# Side-chain substitutions in a minibinder for a BsuPI domain protein

The target is a bacterial intracellular proteinase inhibitor BsuPI domain-containing protein.

Target sequence: MLTGYLFSQEGRPFEITVTPRYVDEKRIVVNVQLTNLTNKPLDYLEGFLLERSSSRKLLDEKRVVLTAGYEPSLETGFASTKSMSYEVSKGKPNTYEFVISKLKFFGESKIFTWHPKAGYIRIE

Starting binder sequence: MTLKEVLKKFDVELLRLIGRDAPDDSEIAEKLGISEEIVKELKKLYKESKGISFDDAVEKIKNQ

Every structure here, and every gain, loss or lack of change in binding, is computed rather than measured.

## Contacts with the target's strands

The first variant changes the starting binder, the initial parent, from E to F at position 27. Predicted affinity falls. In helix 3, E27 lies against target R122 and hydrogen-bonds to its backbone, whereas phenylalanine rests on target I121. Binder R16 and K31 also lose polar contacts, and the new packing apparently does not compensate.

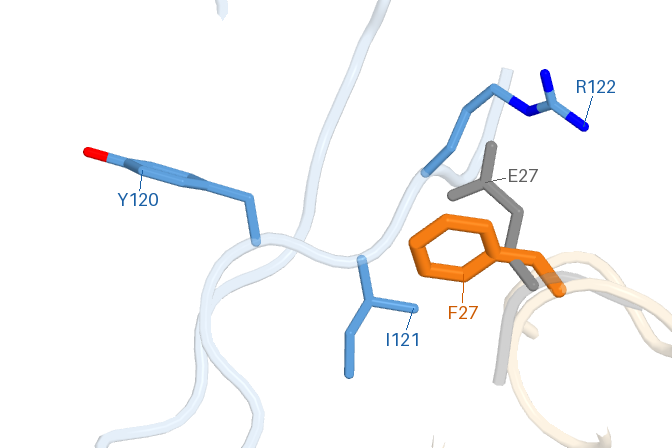
E to F at position 27 beside target Y120, I121 and R122, with the old side chain gray, the new one orange and target residues blue. Here and below, any dashes link polar atoms that lie close in one sampled model; the text counts only contacts that most of the models share.

Substituting K to R at position 31 leaves the predicted interaction about the same. Both cationic side chains hydrogen-bond to the backbone of target A118 and Y120, which may matter more than the shift in packing from target I121 to A118. The parent keeps K31.

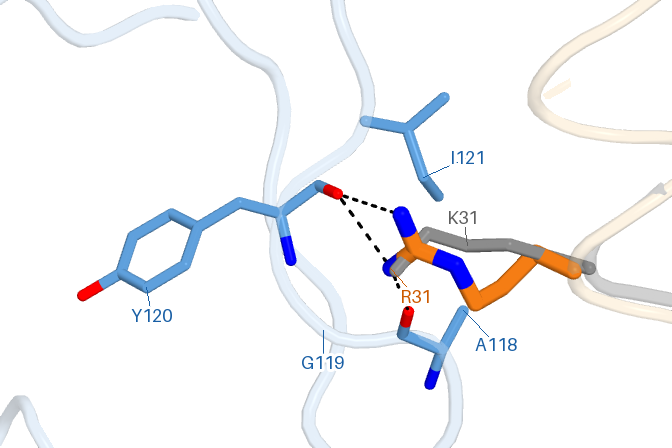
K to R at position 31, with target A118, Y120 and I121.

With D to A at position 21, the modelled interface is worse than the parent's. D21, in helix 2, touches target S101 and hydrogen-bonds to it. A methyl group cannot make that bond, a plausible cause, although the variant cannot be placed reliably on the target.

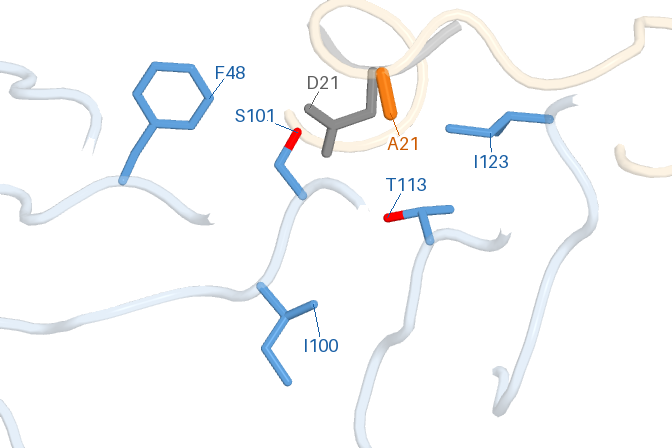
D to A at position 21, near target S101 and T113.

The next variant combines L to Y at position 17, E to Y at position 27 and I to V at position 52. Predicted affinity drops sharply. In the parent, L17 lies against target T113 and H115, E27 against target R122, and I52 against target L58 and D60. The variant's binding mode is uncertain, and no single substitution can be blamed.

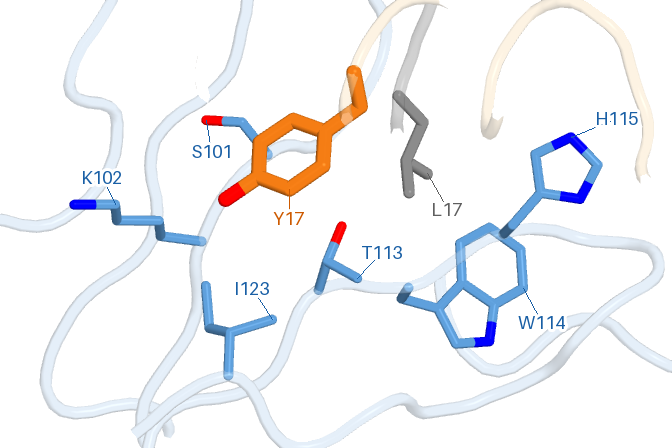
L to Y at position 17, near target T113, W114 and H115.

Combining D to T at position 11, A to L at position 22 and I to V at position 52 greatly diminishes predicted affinity. All are loop positions, and D11 and A22 only graze target H115 and I123, respectively. V52 also appears in the previous variant, which makes it suspect, but it is never tested alone and neither complex is modelled dependably.

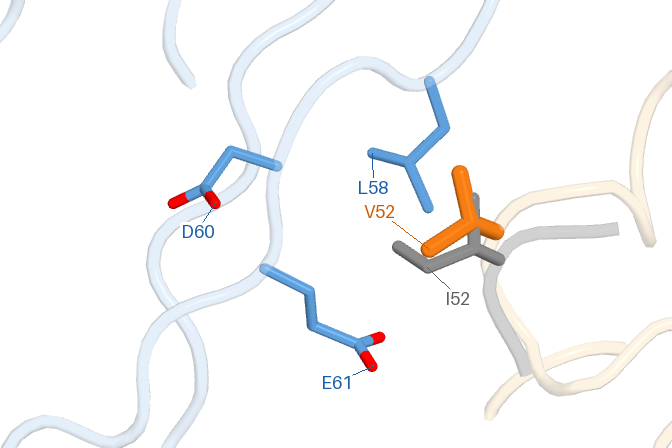
I to V at position 52, with target L58, D60 and E61.

## Around target E61 and H115

Changing R to Y at position 16 is expected to weaken the interaction severely. R16, in helix 2, forms a salt bridge with target E61 despite the like charge of target R52 nearby. The tyrosine variant has no trustworthy placement, but the result suggests that the attraction outweighs the repulsion.

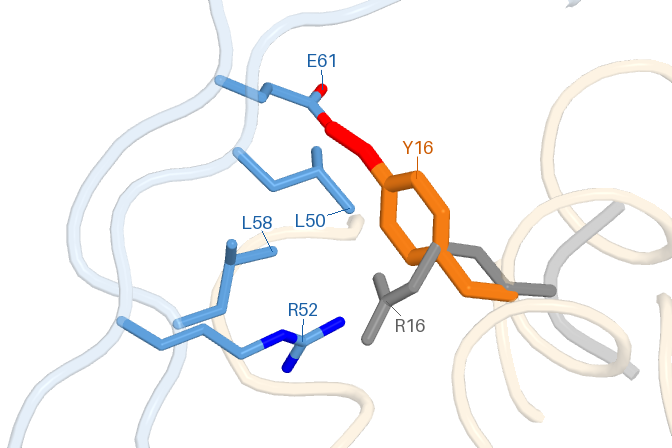
R to Y at position 16, near target R52 and E61.

For L to T at position 14, the computed interface is about as good as the parent's. Threonine preserves leucine's contact with target H115 and adds a hydrogen bond to it, perhaps offsetting its smaller nonpolar surface. L14 stays.

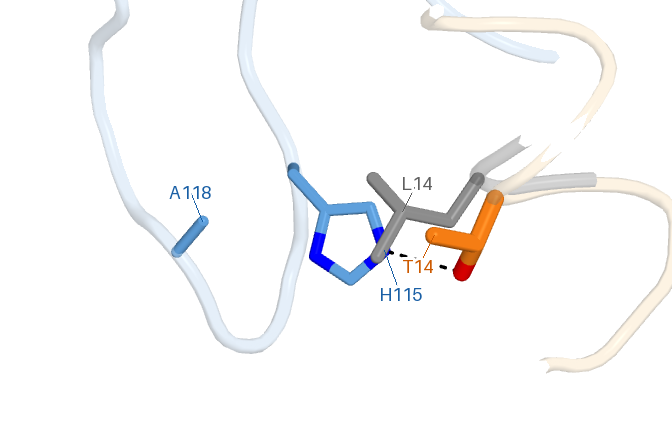
L to T at position 14, beside target H115 and A118.

Next comes Y to H at position 46, and predicted affinity worsens. Y46 reaches from helix 4 to hydrogen-bond with target E61, while the shorter histidine holds no stable contact. Binder D21 also loses its hold on target S101, so the cost may extend beyond the substituted site.

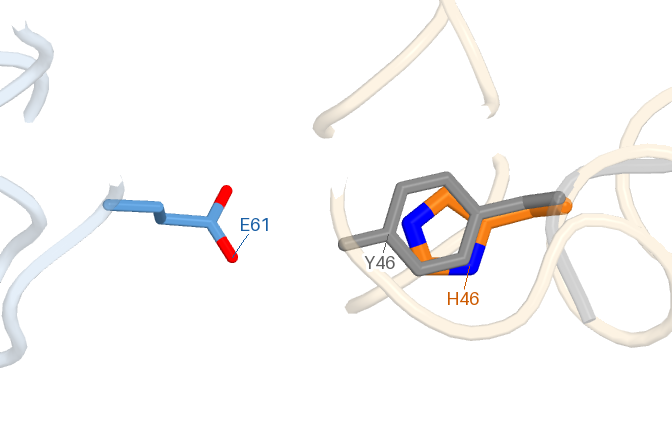
Y to H at position 46, with target E61.

## The loop after helix 2 and its neighbours

Substituting D to L at position 24 improves predicted affinity over the parent. This loop residue gives up a salt bridge with target R122 but keeps its backbone-to-backbone hydrogen bond, and now lies against both target R122 and I123. Nonpolar packing apparently repays that loss, along with polar contacts lost by binder R16, E27 and D56. This variant becomes the parent.

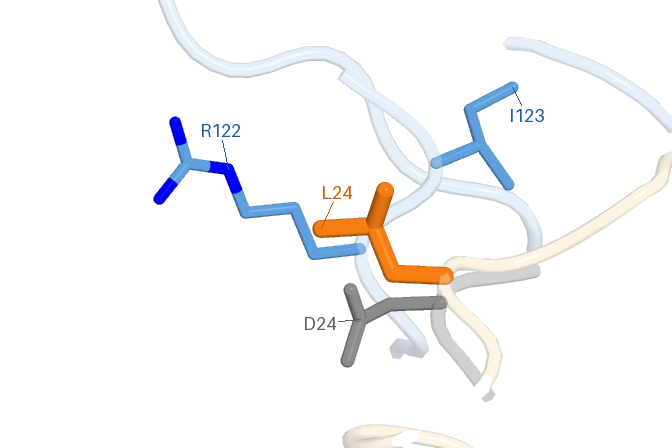
D to L at position 24, beside target R122 and I123.

On its own, A to L at position 22 greatly weakens the predicted interaction. Alanine only brushes target I123, whereas leucine presses against target S101. Binder D21 loses its contacts with S101, and binder L17 leaves target H115, suggesting that in this parent the added bulk displaces useful neighbours.

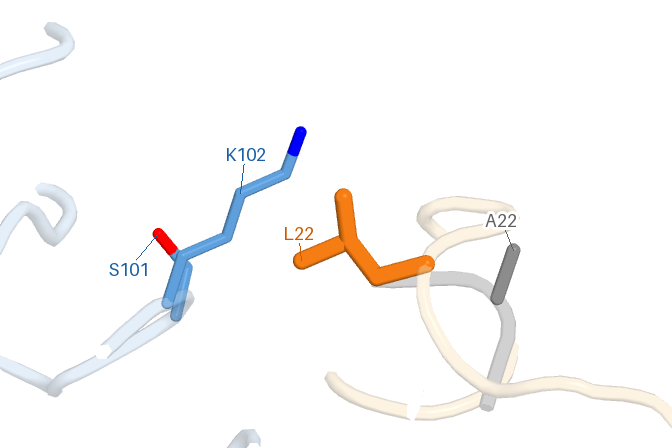
A to L at position 22, near target S101 and K102.

With L to Q at position 17, A to L at position 22 and I to V at position 28, the modelled interface is better than the parent's. Where L17 offered only packing, Q17 hydrogen-bonds to target T113 and to the backbone of target I100 and W114, still touching target H115. An amide suits such a site because it both donates and accepts hydrogen bonds.

L22 now merely skims target I123 instead of pressing on S101, and V28 retains little of isoleucine's contact with target I121. Q17 is an attractive explanation, but its contribution is not isolated. All three substitutions pass into the new parent.

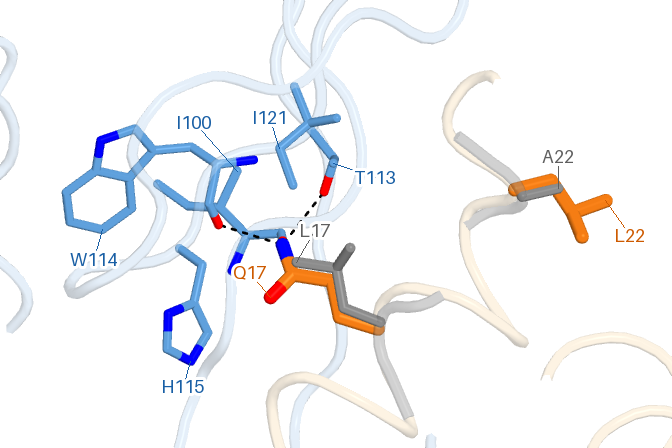
L to Q at position 17 and A to L at position 22, with target I100, T113, W114, H115 and I121.

## The binding faces of helices 2 and 3

The next substitution is K to E at position 31, and predicted affinity falls steeply. Lysine donates hydrogen bonds to the backbone of target A118 and Y120, whereas glutamate only leans on target I121. Since arginine was tolerated earlier, the site appears to need a donor, probably a positively charged one.

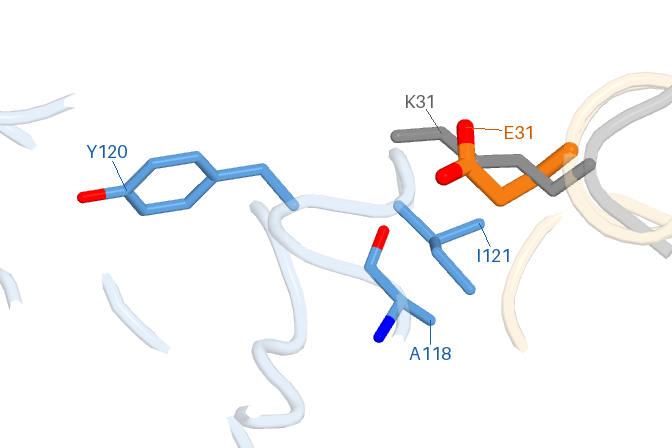
K to E at position 31, with target A118, Y120 and I121.

Changing R to F at position 20 leaves predicted affinity far below the parent's. Arginine both lies against target F48 and pairs with target E61. Phenylalanine could in principle supply packing but not charge, which may explain the loss, though its placement is unresolved.

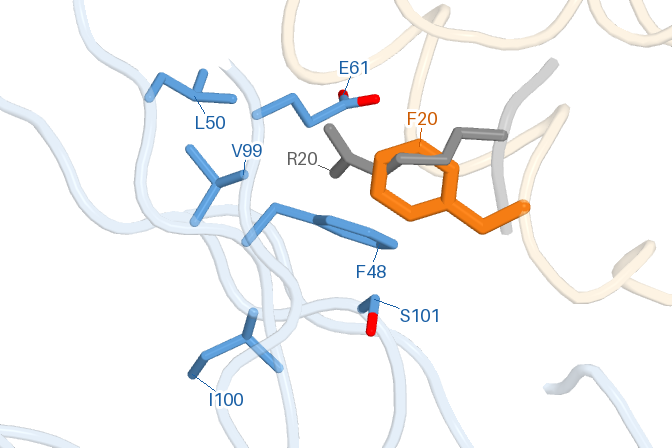
R to F at position 20, near target F48 and E61.

In the present parent, L to T at position 14 is predicted to weaken the interaction greatly, and no reliable complex emerges. The same substitution was neutral when L14 contacted only target H115. Leucine now contacts target A118 as well, so there may be more to lose. Tolerance in one parent need not transfer to another.

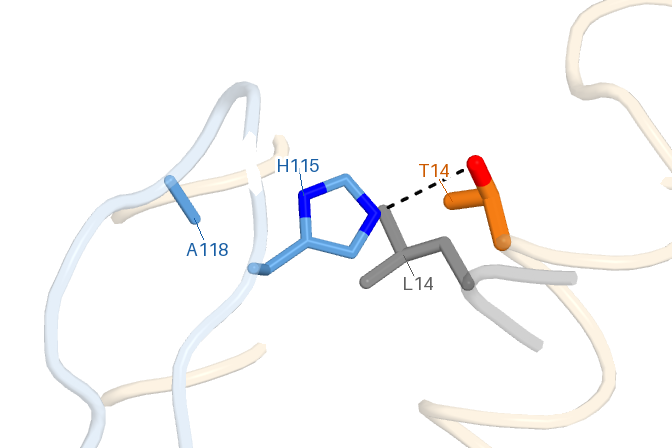
L to T at position 14, with target H115 and A118.

For V to Y at position 28, the computed interface is far worse than the parent's. Valine scarcely reaches target I121, while tyrosine lies against both I121 and target A118. However, binder L14 leaves target H115, and binder Q17 loses its bond to target I100. The large ring seems to gain local contact at the expense of helix 2.

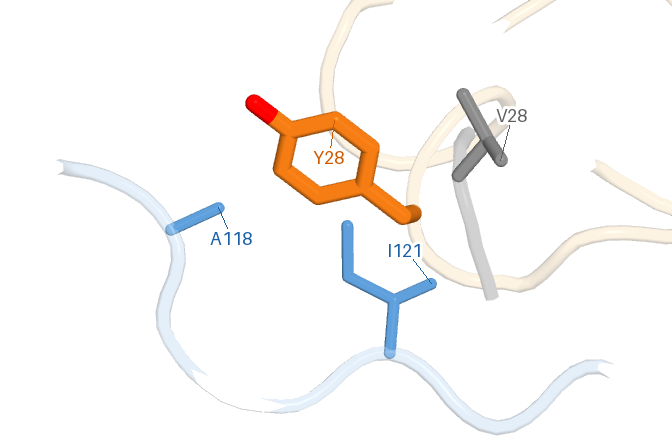
V to Y at position 28, beside target A118 and I121.

Another variant carries Q to H at position 17, and predicted affinity worsens. Histidine keeps glutamine's hydrogen bonds to target I100, T113 and W114 and even extends the packing. The contacts do not explain this result.

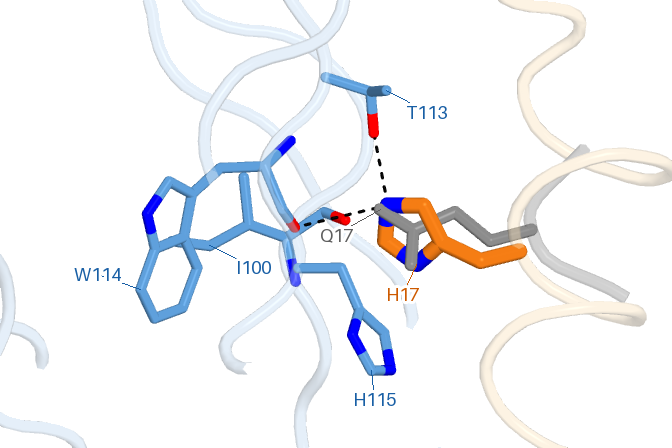
Q to H at position 17, with target I100, T113, W114 and H115.

Substituting D to N at position 21 diminishes predicted affinity. Asparagine still touches target S101 but bonds to its backbone and to target T113, while binder Y46 loses its bond to target E61. Together with the alanine result, this suggests that the site prefers a carboxylate.

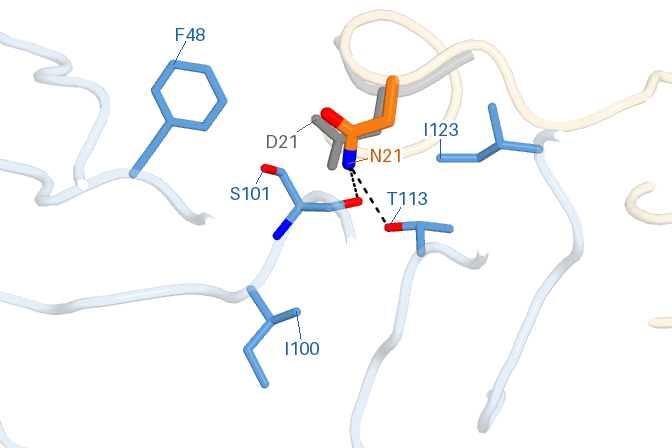
D to N at position 21, near target S101 and T113.

## Around target R52 and R122

Changing E to N at position 13 strengthens the predicted interaction. Glutamate forms a salt bridge with target R52, but in the starting design it also sits near the like-charged target E97. Neutral asparagine hydrogen-bonds to both, plausibly a better match for a site of mixed charge. The salt bridges from binder R16 to target E61 and binder D56 to target K57 return, although binder Y46 loses its bond. This variant becomes the parent.

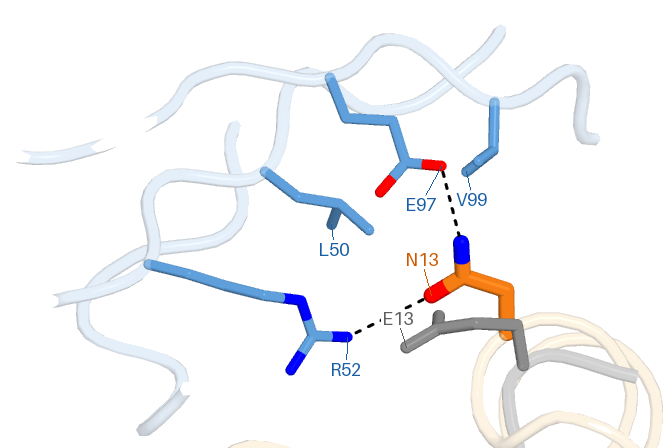
E to N at position 13, beside target R52 and E97.

With P to G at position 23, L to S at position 24 and I to Y at position 52, the modelled interface is far worse than the parent's. Proline's packing on target T113 and I121, leucine's on target R122 and I123, and isoleucine's on target L58 and D60 all dwindle to glancing contact at most. The backbone bond to target R122 also disappears. A more flexible loop may contribute, but the three effects cannot be separated.

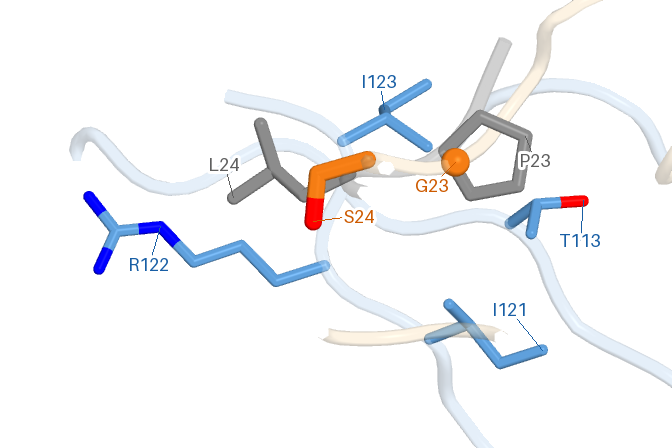
P to G at position 23 and L to S at position 24, with target T113, I121, R122 and I123.

## The whole interface

The best design carries N13, Q17, L22, L24 and V28. It is predicted to bind far better than the starting binder, and its interface is modelled with confidence.

Final binder sequence: MTLKEVLKKFDVNLLRQIGRDLPLDSEVAEKLGISEEIVKELKKLYKESKGISFDDAVEKIKNQ

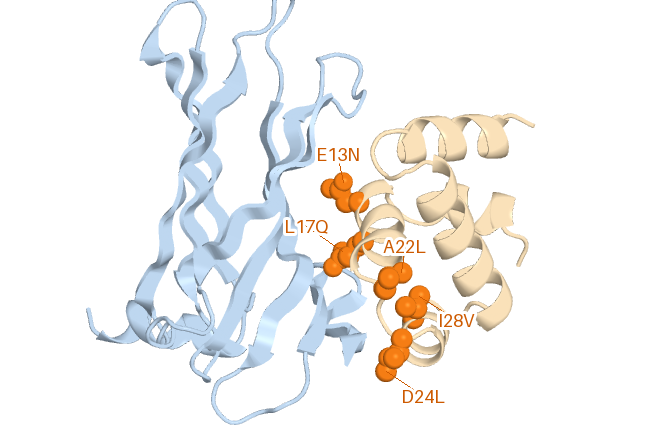
The final complex, with the target pale blue, the binder pale orange and the side chains that differ from the start as orange spheres.

The predictions favor a largely polar face on binder helix 2. It has a neutral amide at position 13 for target R52 and E97, glutamine at 17 for target T113 and the nearby backbone, arginines at 16 and 20 for target E61, and aspartate at 21 for target S101. Leucine at 14 supplies packing against target H115 and A118.

Beyond that helix, they favor leucine at 24 against target R122 and I123, glutamate at 27, and a cationic donor at 31 for the target backbone. Y46 is preferred to histidine, while the support for P23 and I52 comes only from their contacts and from combined substitutions.

The changes to avoid are aromatic replacements for R16, R20 or E27, a negative charge at 31 and a large ring at 28. Threonine at 14 and leucine at 22 call for caution, because their predicted effects depend on the rest of the binder.